Interviewer: The starting design is a 74-residue minibinder against the exodeoxyribonuclease 7 small subunit from Thermotoga maritima.

Target: MNFEEMMKELEEIVNRLENEDLPLEESIKLFERGVELYRKCKEILQQNRLKIIDVMKELEGEIDASGRDQENELR

Starting design: PSELIRRMLDLFREAGVADGNDDAQAVIDAVERGESADSILEKGRNVKADNPGSYLDSPVMRAFAFVVAKILRK

Backbone model:
């Protein structure tokens, strides 16, 4: 259910489709599963990108304020 | 393209696959043009994931290419 597990399953689907002689109906079912995994993974990546951006903005503010305050104290 | 390929393309449209990814769109276009199974497989292998928005396009387009090639070969 986590991102890493879903990515692993998506790569396994590709490997099975490339390397196994599957019936066409099974191949279609694997493809449909792959699209579902794609959708879920994309949503997780979008959520994680937003969190990372927020943390980076907070760290930039703290570093600037901390550095400037410390510099002023050591005058 | 066959009814099965059309169904697969509908799933892509619903999921937003290839949005903003020219390499992935090239695979879709090749299928719609009726290119050979070998051409479609080659284009599928060339789909890159250069940013977080396109990271997932490579594996799903390779899966698409393999299934389409299977349909076209019989």

How does it sit?

Designer: Its first and fourth helices lie against the target's helices. Binder Met8, Leu11, Phe12 and Phe64 gather around target Phe31, while binder Leu56 nestles among target Met7, Tyr38, Cys41, Lys42 and Leu45. Binder Lys70 hydrogen-bonds to target Ser27 and the backbone of target Leu22. All structures and binding outcomes here are computed predictions, not measurements.

Interviewer: Is the mutant with p.Phe12Tyr, p.Phe64Leu, p.Val67Phe and p.Ile71Met a poorer binder than the start?

Designer: Yes, it is predicted to be far poorer. Originally, binder Phe12 and Phe64 meet target Phe31, and binder Val67 and Ile71 cover target Leu17, Leu24, Ser27 and Ile28. The mutant has no reliable placement. Reshaping this largely nonpolar face may spoil its fit.

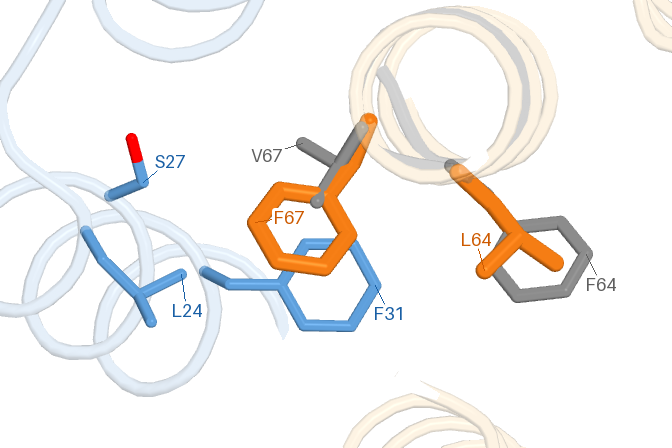
Binder p.Val67Phe and p.Phe64Leu near target Leu24, Ser27 and Phe31, with the old binder overlaid on the new pose, old side chains gray, new ones orange and target residues blue. Each close-up shows one of several predicted models, with close polar atoms joined by dashes; some don't hold up in repeat predictions, and the text doesn't count them.

Interviewer: Does p.Phe64Leu alone make a stronger or weaker binder?

Designer: Much weaker, by prediction, so the start remains the running best. Leucine still touches target Phe31, but contacts shift elsewhere: binder Arg62 leaves target Val14, and binder Lys70 stops resting against target Leu24 and Ser27. In this background, the ring may help seat the fourth helix.

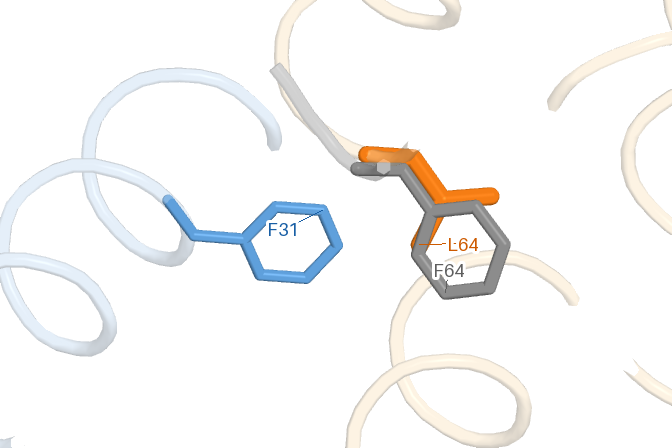
Binder p.Phe64Leu beside target Phe31.

Interviewer: Rate p.Phe66Ala as positive, negative or null for affinity.

Designer: Positive, according to the prediction, and it is carried forward. On the fourth helix, phenylalanine touches target Val14, Leu17 and Glu18. Alanine keeps the Leu17 and Glu18 contacts, and binder Arg62 now lies against target Glu18 too. Perhaps the ring is too bulky for this spot.

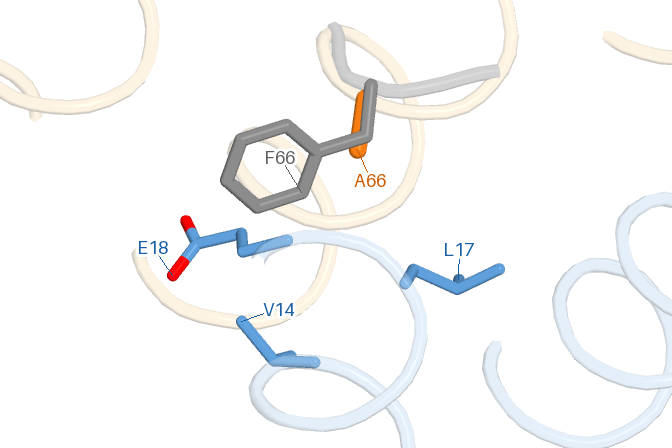
Binder p.Phe66Ala with target Val14, Leu17 and Glu18.

Interviewer: Do p.Phe12Val, p.Asn51Tyr, p.Phe64Val and p.Ala66Ile together push affinity up or down?

Designer: Neither direction, the prediction suggests, so none is kept. Both valines touch target Phe31, though binder position 12 loses target Val35. Isoleucine keeps alanine's partners, and the loop tyrosine only grazes target Ile53 and Lys57. So a ring at binder position 64 is not always required. The contacts don't explain why valine is tolerated here when leucine alone fares badly.

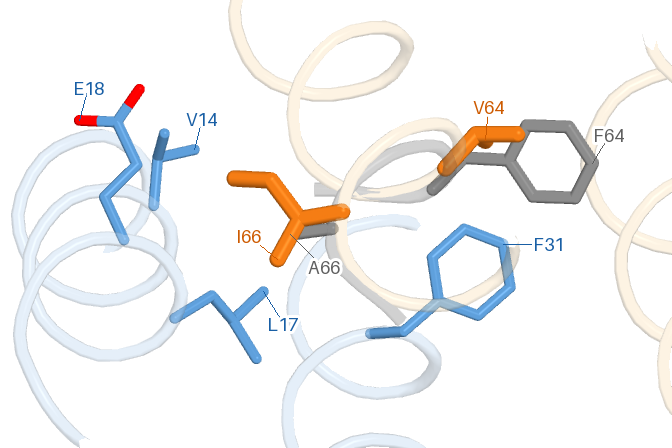
Binder p.Ala66Ile and p.Phe64Val with target Val14, Leu17, Glu18 and Phe31.

Interviewer: Is the p.Leu41Arg mutant a poorer binder than the running best?

Designer: No, it is computed to be equivalent, and is not retained. Leucine, on the third helix, has no lasting target contact. Arginine reaches target Glu18 and hydrogen-bonds to its backbone, but binder Leu11 and Leu56 lose contact with target Glu32 and Leu45, respectively. Gains and losses may cancel.

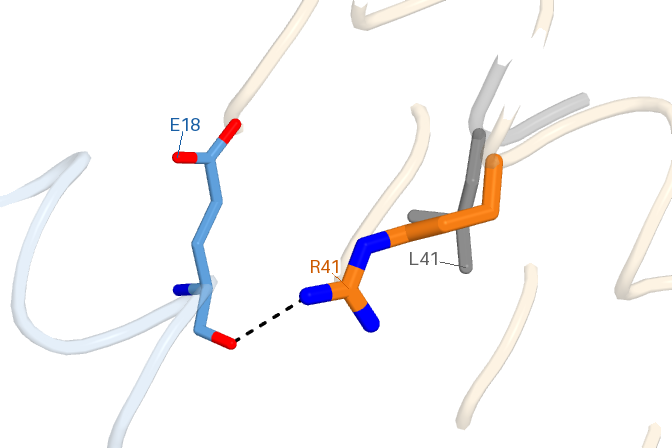
Binder p.Leu41Arg beside target Glu18.

Interviewer: Is the p.Leu4Asp mutant stronger or weaker?

Designer: Neither: its modelled binding is on par with the running best, which stays. Leucine, on the first helix, only brushes target Leu24, while aspartate lies against target Ile28. This position seems not to need a hydrophobic side chain.

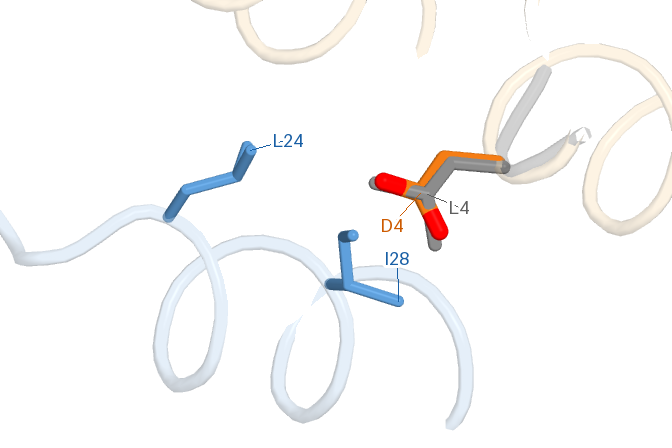
Binder p.Leu4Asp with target Leu24 and Ile28.

Interviewer: How do you rate p.Gly16Thr, p.Val17Asp, p.Arg62Lys and p.Lys70Leu together?

Designer: Strongly negative for predicted affinity, so they are dropped. In the running best, binder Gly16 makes a backbone hydrogen bond to target Lys42, and its loop neighbour Val17 touches target Tyr38. Binder Arg62 and Lys70 form salt bridges with target Glu18 and Asp21, respectively. No dependable pose emerges for the mutant. Leucine cannot replace lysine's charge, but any of these substitutions could contribute.

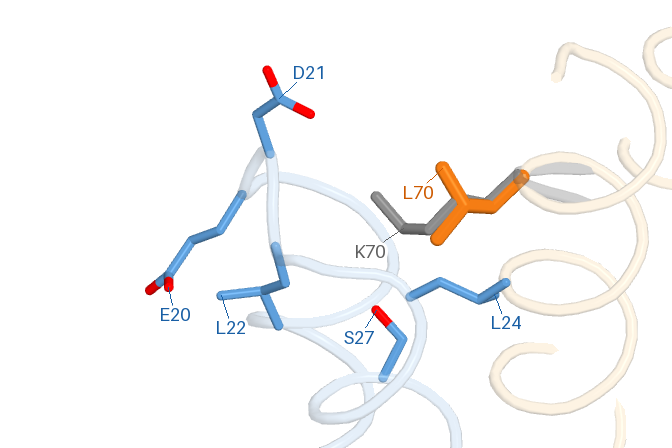
Binder p.Lys70Leu with target Asp21, Leu22, Leu24 and Ser27.

Interviewer: Which way does p.Ala63Phe push affinity?

Designer: Sharply down in the prediction, leaving the running best unchanged. This fourth-helix alanine lightly touches target Val14, Leu17 and Phe31, and with phenylalanine the binder finds no convincing position. Probably there is no room for a ring: light contact need not mean an empty pocket.

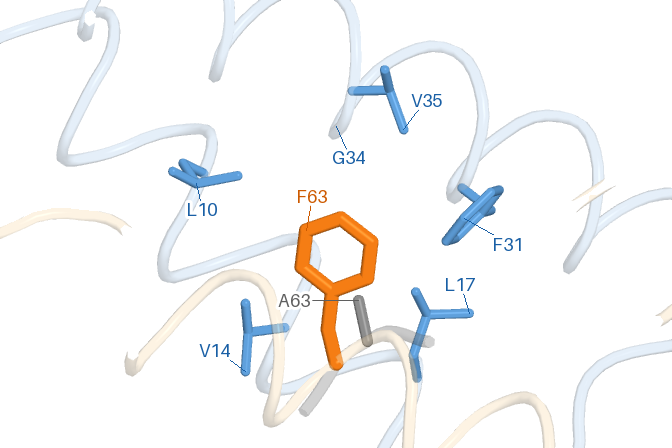
Binder p.Ala63Phe amid target Leu10, Val14, Leu17, Phe31, Gly34 and Val35.

Interviewer: Do p.Tyr55Ile, p.Ala63Leu, p.Phe64Asp and p.Lys70Tyr make a poorer binder?

Designer: Yes, a far poorer one is expected, and it is set aside. Its pose is uncertain, so only the old contacts can guide us. The substitutions alter a contact with target Met7, enlarge binder position 63, put a charge where target Phe31 meets a ring, and remove the salt-bridge partner of target Asp21. Their effects cannot be separated.

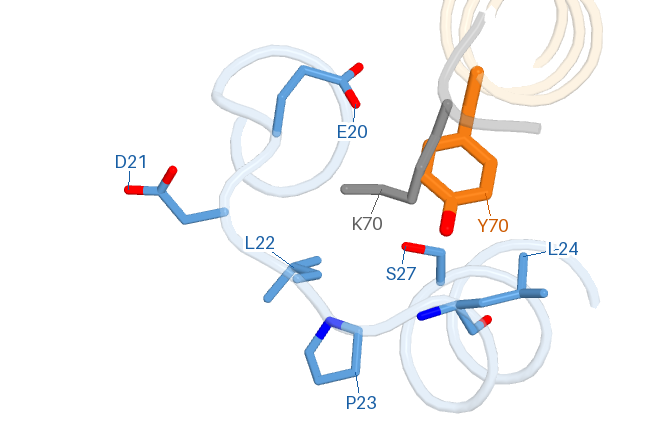
Binder p.Lys70Tyr with target Asp21, Leu22, Pro23, Leu24 and Ser27.

Interviewer: Is the mutant with p.Leu41Arg, p.Gly53Leu, p.Asp57Thr and p.Pro59Leu stronger or weaker than the running best?

Designer: Far stronger, as modelled, and all four are carried forward. Binder Leu59 spans target Leu10, Glu11 and Val14, where proline reaches only Leu10. Binder Leu53 adds a contact with target Lys42, and binder Arg41 again meets target Glu18. Binder Thr57 gives up aspartate's hydrogen bond to target Tyr38. Replacing glycine and proline may also steady the fourth helix. The arginine makes little difference alone, and no single substitution can take the credit.

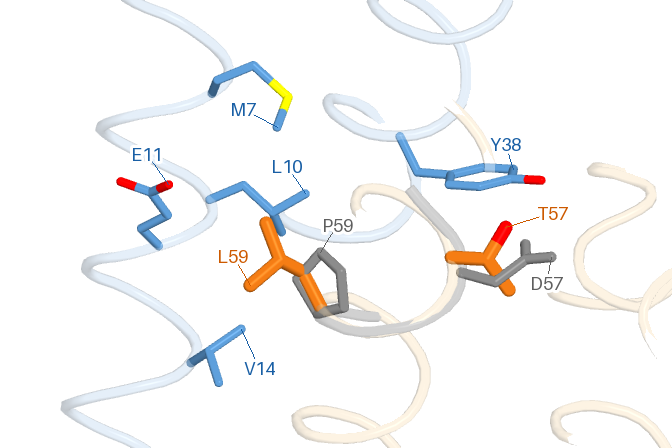
Binder p.Pro59Leu and p.Asp57Thr with target Met7, Leu10, Glu11, Val14 and Tyr38.

Interviewer: Is p.Leu59Lys positive, negative or null?

Designer: Slightly negative for computed affinity, so leucine stays. Lysine still touches target Leu10 and Glu11, and forms a salt bridge with the latter, but loses target Val14. Binder Lys70 also loses its bridge to target Asp21. The new charge pair apparently doesn't quite repay the losses.

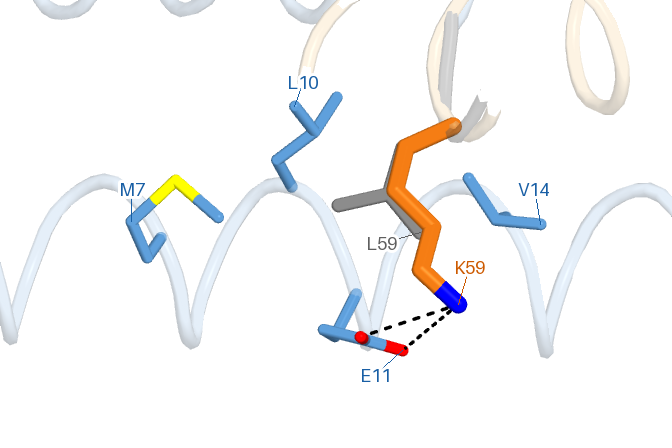
Binder p.Leu59Lys with target Met7, Leu10, Glu11 and Val14.

Interviewer: In your opinion, does p.Leu53Glu move affinity up or down?

Designer: Neither way, going by the prediction, and the running best stands. Leucine rests against target Lys42, whereas glutamate merely skims target Lys42, Leu45 and Gln46. Elsewhere, binder Glu14 gains a salt bridge with target Arg39. Leucine's packing here seems dispensable.

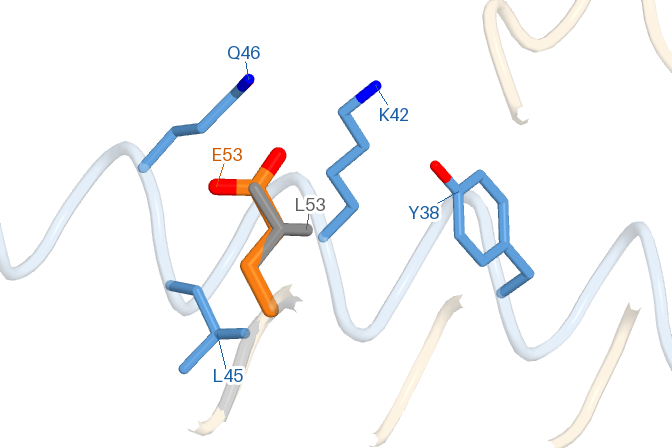
Binder p.Leu53Glu with target Tyr38, Lys42, Leu45 and Gln46.

Interviewer: Is the p.Lys74Gln mutant a poorer binder?

Designer: No, it is predicted to bind better, and becomes the running best. Lysine, the binder's last residue, touches target Leu24, while glutamine has no persistent target contact. Removing a charge beside a nonpolar residue might help, but the contacts don't explain the gain.

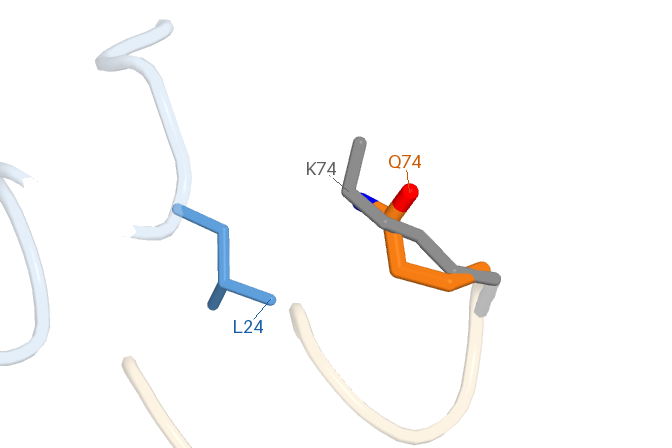
Binder p.Lys74Gln near target Leu24.

Interviewer: Does p.Ala15Trp give a stronger or weaker binder?

Designer: Neither: predicted binding is about level, so alanine stays. Both residues, on the first helix, touch target Tyr38 and Arg39. Tryptophan also leans on target Lys42, but the backbone hydrogen bonds from binder positions 15 and 16 to that lysine disappear. Extra packing may simply offset lost bonds.

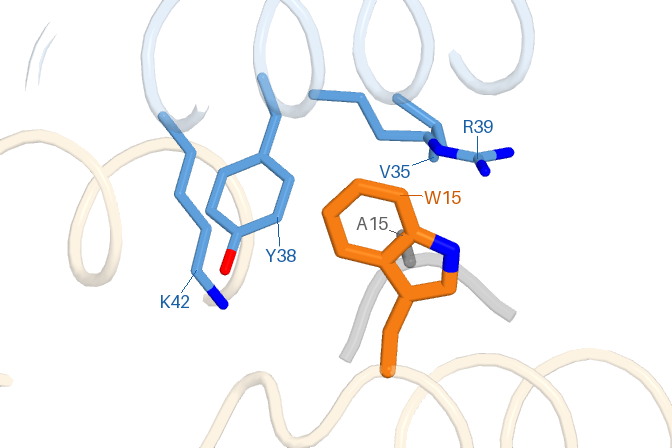
Binder p.Ala15Trp with target Val35, Tyr38, Arg39 and Lys42.

Interviewer: Which design ranks best overall?

Designer: The one carrying p.Leu41Arg, p.Gly53Leu, p.Asp57Thr, p.Pro59Leu, p.Phe66Ala and p.Lys74Gln. It is predicted to bind far better than the start, with a confidently modelled interface.

Its sequence: PSELIRRMLDLFREAGVADGNDDAQAVIDAVERGESADSIREKGRNVKADNPLSYLTSLVMRAFAAVVAKILRQ

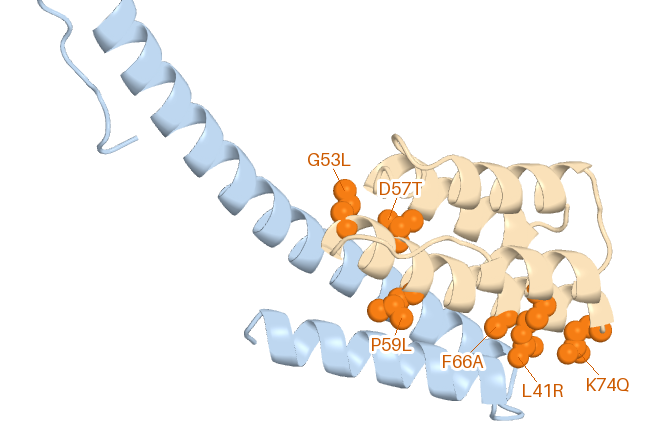
The whole final complex, with the target pale blue, the binder pale orange and side chains that differ from the start as orange spheres.

Interviewer: What does this target want from a binder?

Designer: The predictions favor a nonpolar core, with binder Met8, Phe12 and Phe64 around target Phe31, binder Leu56 and Val60 against target Tyr38, and binder Val67 and Ile71 on target Leu17 and Leu24. On the binder, they prefer alanine to phenylalanine at 63 and 66, glutamine to lysine at 74 and, narrowly, leucine to lysine at 59.

Around that core, the favored design has binder Arg41, Arg45 and Arg62 at target Glu18, binder Lys70 at target Asp21, and the backbone of binder Ala15 and Gly16 bonded to target Lys42. Binder positions 4 and 53 tolerate acidic residues. The predictions argue against bulk at binder position 63 and leucine at 64. They also suggest caution in replacing binder Lys70, though that evidence comes only from combined substitutions.